Student: A cysteine lies amid the strands of this site, with small hydrophobic residues beside it and charged ones around them. The target is an Archease domain-containing protein from Nocardia, possibly just one domain of it.

Target sequence: MAFQGRYLSPAPNLEPPLRPCCAHALPVPHAPPPCRNRVARNDSERVGTVAPRLPARGAHPEIAPIDVEVCAGARKFAWRTAQVALEVLDGRRPPAQLATIADAAVVAAVRTLVGARLVPGRELGAAVLTRIDVVMVDSTRAEVCGGYDRGPRHFALAAGITRGRRGWRMTVFRVR

The starting design is a 71-residue minibinder: SLDLEYEIDIGRALVWLEAYDKRTKKLYDIIFDKENLEVKVFFVNGDEPVSEEEKKEILKQAKEYIKKQLQ

This is the structural model for those sequences.
């Protein structure tokens, strides 16, 4: 089921440079990502959503297609907010700027990692966000996975985001 | 078969599996789509690169482990 090589590597070569450095420095700032996944399948299989002008939506009462603009908005938000969170972890941005786009629990977890010097791979340099993928759970919730580099090492991240009346907010953020 | 130690986080749409291979001292971070087990993220940290055969075996065992945990 998993794609070989090409999917698992951003380049033709499968393995970026590796260094053994973080086995003991794997802080978990918060709870695991949210536990719902129905929307991801709908996104991948329902490109070209049903034309919006007809009551044809009534024919599928339990599963509505997610608006492409909502998906695009989630992706843009996830990229920006992951970048802000990484910059706060690096001490390059004040935590208050994360507080405007993330829940208090996320900000508290990030502050704890910084204050306890538990930021994964911090000694390797500043984080550079390299990829973000967003899987929609429904029109108001999505889960985020991605990667960032510190020097030659690749790190994963995950997050949960939720859309409210003021836009998207990050509700879960996890690095290891 | 590899002797992998796992830590798993199960979300609504994603599964993050961290696997440690005691023999090679490699630590894997793998994130899957929960429904179809498509690999979204695959990172490895260790002194030596992962061979294609080693990668296939790790993914095979990881997916077996995930299916067990999702039962």
């Amino acid at each position: 089921m998993a794609f070989q090589g090409r999917y698992l590597s951003p380049a033709p070569n499968l393995e970026p440079p590796l260094r053994p450095c973080c086995a003991h420095a794997l802080p978990v700032p918060h709870a695991p990502p949210p536990c719902r996944n129905r929307v991801a399948r709908n996104d991948s299989e329902r490109v070209g959503t049903v034309a919006p002008r007809l009551p044809a939506r009534g024919a599928h009462p339990e599963i509505a297609p997610i608006d492409v603009e909502v998906c695009a908005g989630a992706r843009k938000f996830a990229w920006r907010t992951a970048q802000v969170a990484l910059e706060v972890l690096d001490g390059r941005r004040p935590p208050a700027q994360l507080a405007t786009i993330a829940d208090a629990a996320v900000v508290a977890a990030v502050r704890t990692l910084v204050g306890a010097r538990l930021v994964p791979g911090r000694e390797l340099g500043a984080a550079v966000l390299t990829r973000i993928d967003v899987v929609m759970v429904d029109s108001t919730r999505a889960e985020v996975c991605g990667g960032y580099d510190r020097g030659p090492r690749h790190f994963a991240l995950a997050a949960g985001i939720t859309r409210g009346r003021r836009g998207w907010r990050m509700t879960v953020f996890r690095v290891r | 078969s590899l002797d992998l130690e796992y830590e798993i986080d199960i979300g609504r749409a994603l599964v993050w599996l961290e696997a440690y291979d005691k023999r090679t001292k490699k630590l894997y971070d793998i994130i899957f789509d929960k429904e179809n087990l498509e690999v979204k993220v695959f990172f490895v940290n260790g002194d030596e690169p992962v061979s294609e055969e080693e990668k296939k075996e790790i993914l095979k065992q990881a997916k077996e482990y995930i299916k067990k945990q999702l039962q």

How do they meet?

Tutor: Every structure and outcome here is a computed prediction, with no experimental check. The cysteine is the target's C145, and binder residues L14, I31, K40 and V41 gather on it. The binder's W16 and F43 cover neighboring strands, while its D9 and E18 pair with target arginines. Each candidate is compared with the template, meaning the best design so far.

Student: The binder's V44, on strand 4, has no lasting contact with the target. What does V44->N do?

Tutor: It is predicted to impair binding. N44 makes no lasting contact either, yet the binder sits differently. Valine favors strands more than asparagine does, so it may support the neighbors that do touch.

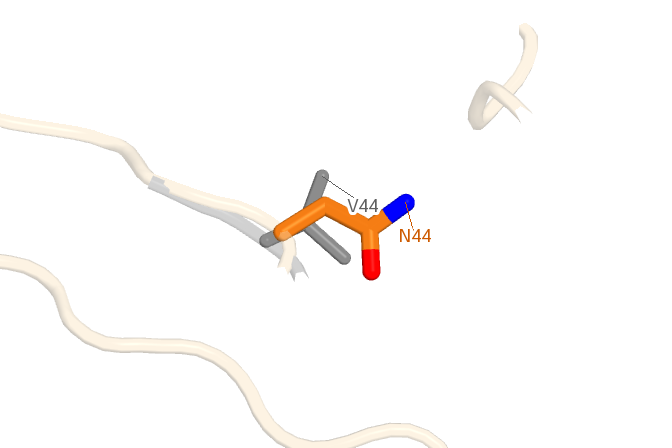
V44->N on the binder, with the old side chain gray and the new one orange; target residues, blue in close-ups, are too distant to appear. Each close-up shows one of several predicted models, with close polar atoms joined by dashes; the text follows the consensus of the predictions, so the two can differ.

Student: Binder K40 forms a salt bridge with target D133 and rests on C145. What about K40->W?

Tutor: Predicted affinity is much lower. The tryptophan touches target R36, D133, V135 and C145, with a backbone hydrogen bond to R131. Those contacts apparently cannot make up for the lost charge pair and the shifted pose.

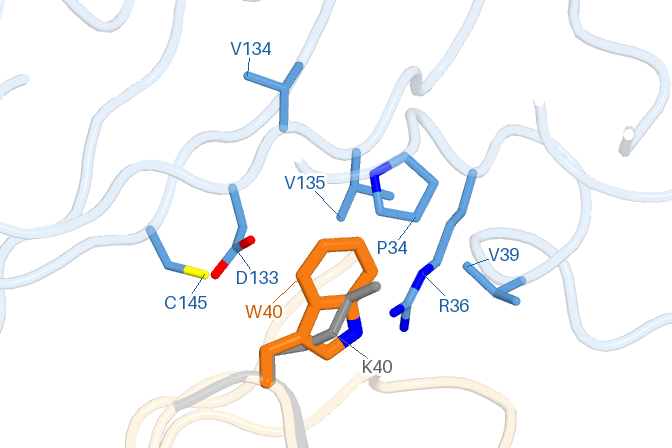
K40->W with target R36, D133, V135 and C145.

Student: And K63->W, at a binder helix position with no stable target contact?

Tutor: Predicted binding is about the same. The pose changes, but tryptophan also finds no stable partner, so the template stays.

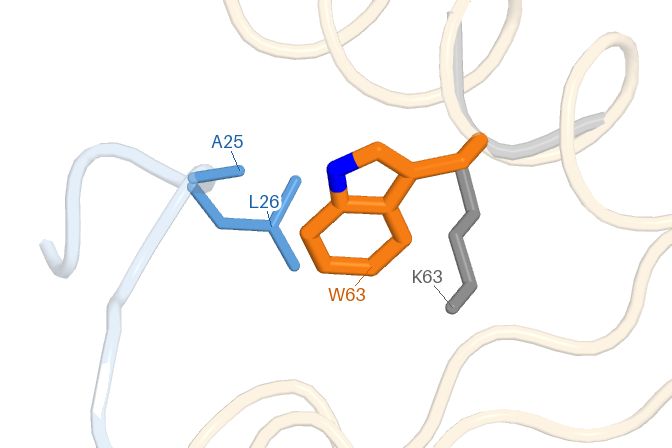
K63->W with target A25 and L26.

Student: Binder D33, on strand 3, also lacks a regular partner. How does D33->A fare?

Tutor: It roughly matches the template in silico and is not kept. The binder sits differently, with alanine still unengaged, which suggests that the carboxylate contributes little.

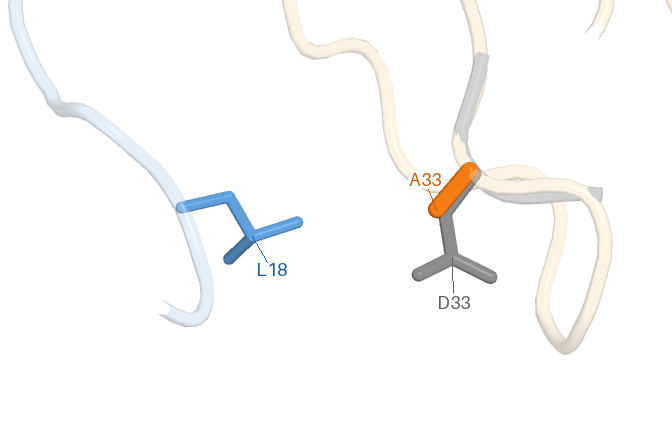
D33->A with target L18.

Student: Binder L14, on strand 2, lies against target E143, V144 and C145, with a backbone hydrogen bond to E143. What happens with L14->H?

Tutor: This candidate is predicted to bind far more weakly. No reliable pose emerges, so its contacts cannot be read. A polar ring may be a poor substitute for leucine on this hydrophobic patch.

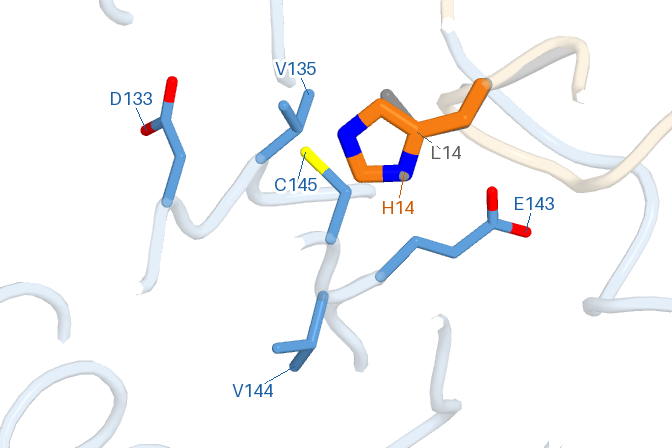
L14->H, laid onto the template's pose, with target E143, V144 and C145.

Student: Binder I31, on strand 3, touches only target C145. What comes of I31->F?

Tutor: The mutation is predicted to improve binding, and it enters the template. In a new pose, F31 spans target C145, A156 and A158. Their small side chains probably leave room for a broad ring to bury more nonpolar surface.

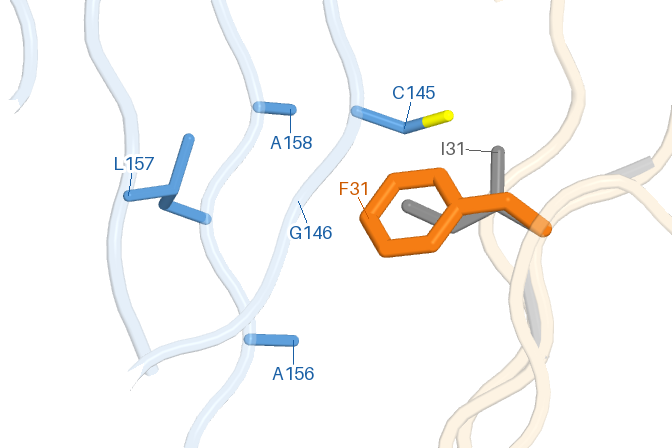
I31->F with target C145, A156 and A158.

Student: Binder N45, on strand 4, now touches target R153 and H154 and hydrogen-bonds to the H154 backbone. What about N45->A?

Tutor: It underperforms in silico. Alanine has only a backbone-to-backbone hydrogen bond with H154, and as the binder shifts, its E38 loses a salt bridge to target R19. The amide side chain may help secure this part of the strand.

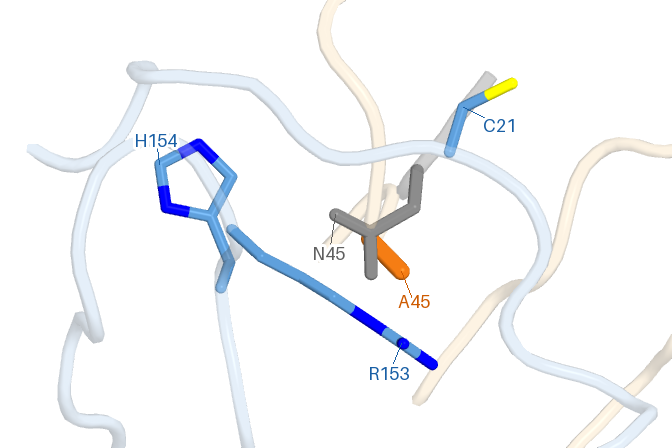
N45->A with target C21, R153 and H154.

Student: Binder W16, on strand 2, covers target A156, A158, R174 and R176. How does W16->R compare?

Tutor: It is expected to reduce affinity sharply. The pose changes, and the arginine touches only target R176, bringing like charges together. Repulsion and the loss of aromatic cover over the alanines probably both contribute.

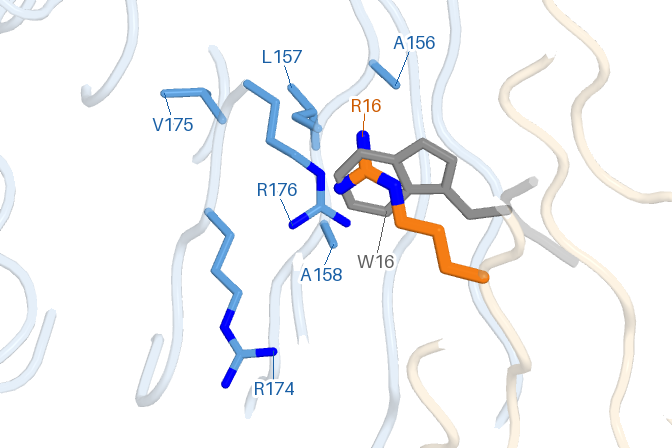
W16->R with target A156, A158, R174 and R176.

Student: In this template, binder E18 on strand 2 leans against target F3. And E18->Y?

Tutor: Predicted affinity is essentially unchanged, so E18 stays. Tyrosine rests on target R176, and binder F43 gains target G146 and G147, while binder E38 loses its salt bridge with target R19. The gains and losses may cancel.

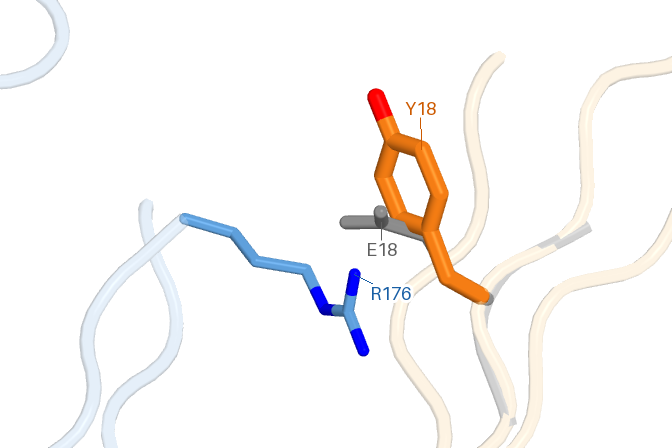
E18->Y with target R176.

Student: The binder's loop residue G11 only grazes target E143. What does G11->S do?

Tutor: This candidate is predicted to bind more tightly and becomes the template, carrying both S11 and F31. The binder adopts a different pose, and serine hydrogen-bonds to E143. A small hydroxyl group suits a carboxylate partner and plausibly anchors the loop.

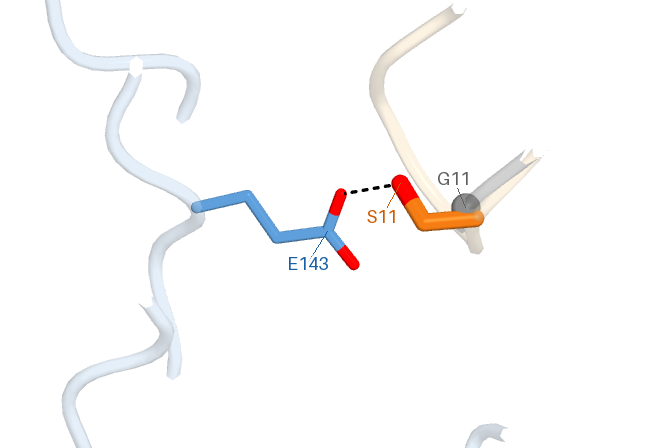
G11->S with target E143.

Student: Binder N45 still touches target R153 and H154 and bonds to the H154 backbone. What does N45->A do in this template?

Tutor: Predicted affinity is again lower. Only a bond between backbones joins alanine to H154, and this time binder V41 slips off target G146. The shared result points to the asparagine's own contacts as the likely cause.

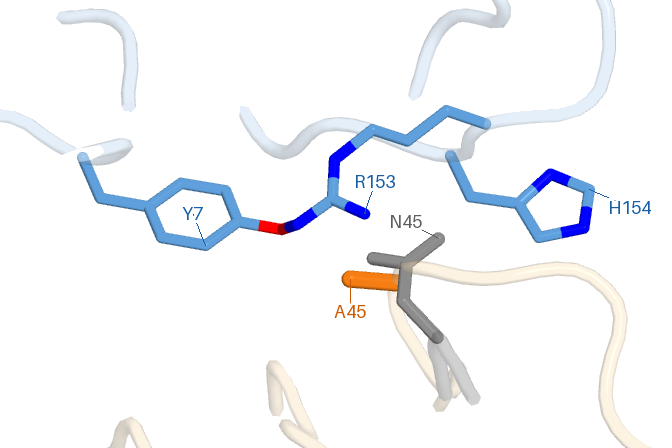
N45->A with target Y7, R153 and H154.

Student: Binder D33 now just brushes target V135. What about D33->P?

Tutor: That is predicted to impair binding. Proline makes no lasting contact, and the pose changes. Since alanine is tolerated here in the earlier template, the likely trouble is proline's constrained backbone within a strand.

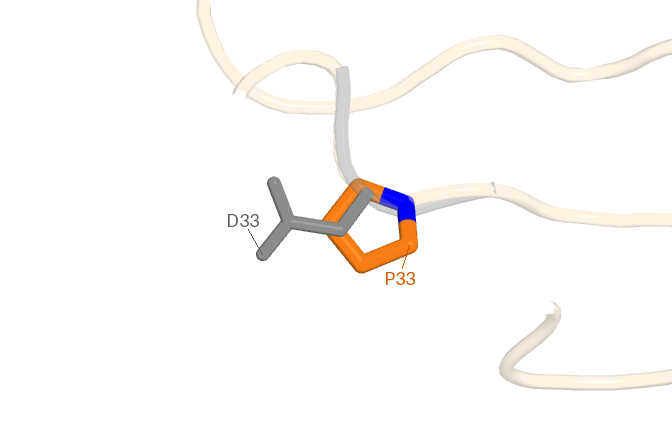
D33->P, with no target residue near enough to draw.

Student: Binder I10, on strand 1, has no consistent target contact. How does I10->T turn out?

Tutor: It underperforms by a wide margin in silico. Threonine has no consistent contact either, so contacts do not explain the result. The pose differs, and perhaps isoleucine supports the binder's own fold beside the binding loop.

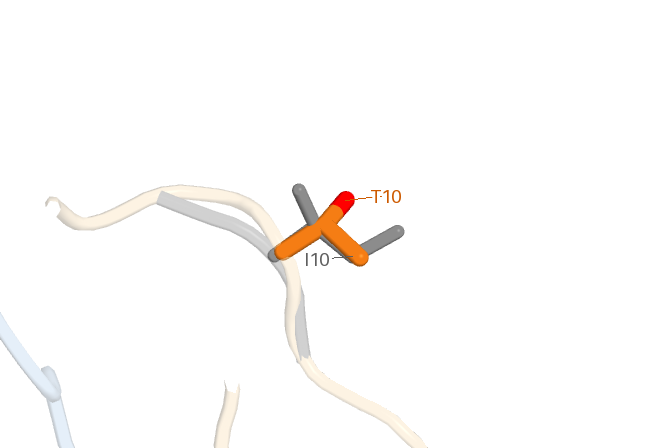
I10->T, with no target residue close enough to show.

Student: Binder L14 currently sits on target V135, E143 and C145, keeping its backbone bond to E143. And L14->R?

Tutor: It is expected to reduce affinity. Arginine touches V135 and C145, and forms a salt bridge with target D133 plus a hydrogen bond to its backbone. However, the E143 bond disappears, binder K40 loses D133, and binder K40 and V41 both leave C145. The new charge pair seems merely to replace an existing one, at a cost in packing.

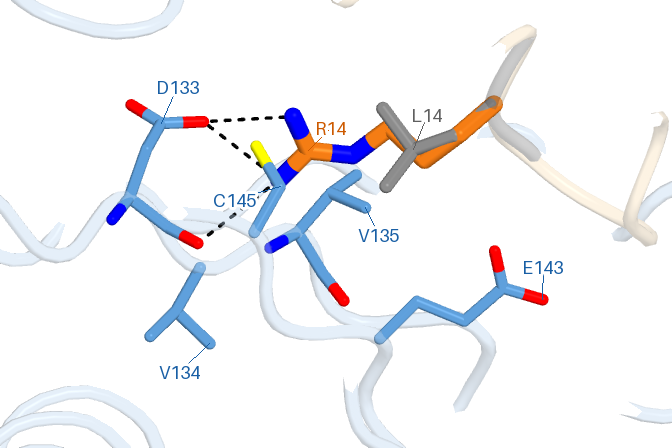
L14->R with target D133, V135, E143 and C145.

Student: Binder E48 lies in a loop without a stable target partner. Does reversing its charge with E48->K matter?

Tutor: Predicted binding hardly changes, and the template stands. The pose differs, but lysine only skims target C21, probably too lightly to count.

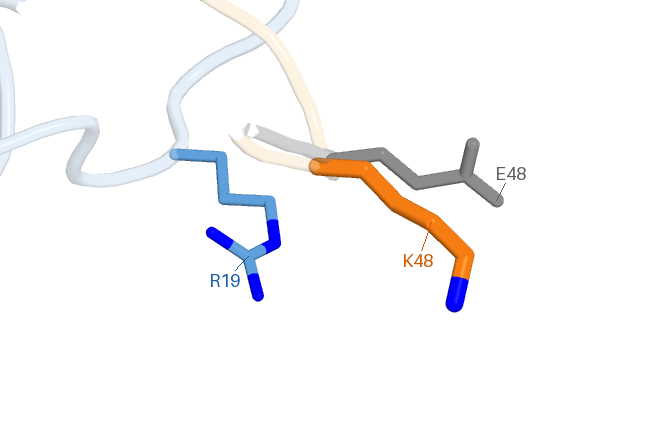
E48->K with target R19.

Student: Binder E18 forms a salt bridge with target R176 in the present template. What follows from E18->P?

Tutor: The candidate is predicted to bind much more weakly. Proline touches R176 in an altered pose, without the salt bridge. Tyrosine also lacks the charge yet is tolerated in an earlier template, so the likelier problem is that proline, having no backbone NH, disrupts strand 2.

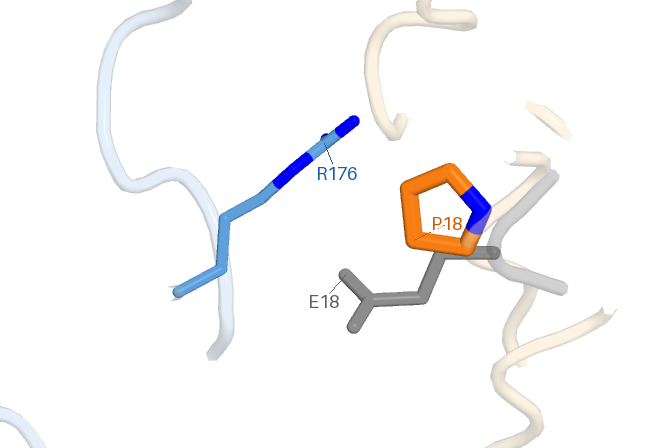
E18->P with target R176.

Student: Binder F31 lies across target C145, A156 and A158. What about F31->A?

Tutor: Predicted affinity is far lower. Alanine reaches only C145, and although binder W16 gains contact with that cysteine, binder D29 loses target A156. Together with the isoleucine comparison, this suggests that the position needs enough bulk to reach both target alanines.

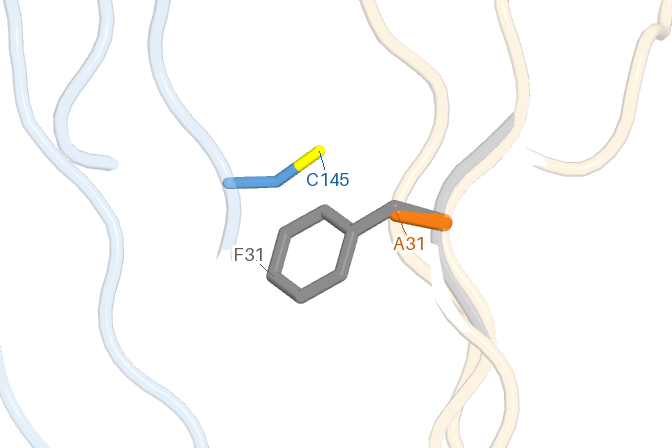
F31->A with target C145.

Student: And N45->D, replacing the binder amide that touches target R153 and H154 and bonds to the H154 backbone?

Tutor: It is predicted to impair binding severely. Aspartate forms a salt bridge with R153 but loses H154, and binder F43 slides from target H154 and F155 toward G146 and G147. Like alanine, aspartate has no side-chain hydrogen bond donor, and its charge may also pull the strand out of place.

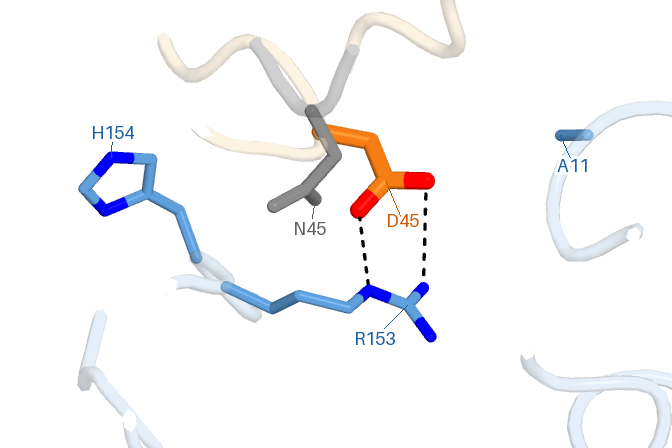
N45->D with target A11, R153 and H154.

Student: Which design comes out best overall?

Tutor: The template carrying I31->F and G11->S. It is predicted to bind far more tightly than the starting design, and its interface is modelled with confidence.

Its sequence is: SLDLEYEIDISRALVWLEAYDKRTKKLYDIFFDKENLEVKVFFVNGDEPVSEEEKKEILKQAKEYIKKQLQ

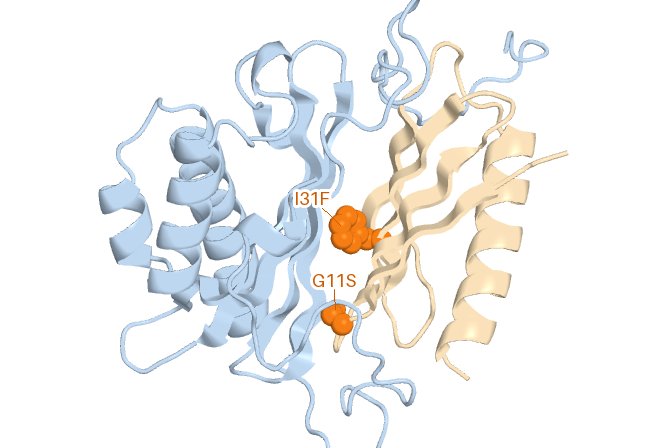
The whole final complex, with the target pale blue, the binder pale orange and the changed side chains, S11 and F31, as orange spheres.

Student: So what does this target want from a binder?

Tutor: The predictions favor hydrophobic cover over the target's C145, A156 and A158. On the binder, that means leucine at 14 and large aromatic rings at 16 and 31, with V41 and F43 extending the covered surface. Around that center, they favor well-placed polar groups: a small hydroxyl at binder position 11 for target E143, a lysine at 40 for target D133, and a neutral amide at 45 for the backbone of target H154. Binder D9 and E18 pair with target R176, although the charge at 18 appears negotiable.

They disfavor polar or charged replacements at binder positions 14 and 16, a small side chain at 31, tryptophan at 40, alanine or aspartate at 45, and proline within the strands. They also favor keeping binder I10 and V44, even without lasting target contacts. A new salt bridge is not expected to help here when it displaces packing and hydrogen bonds that are already in place.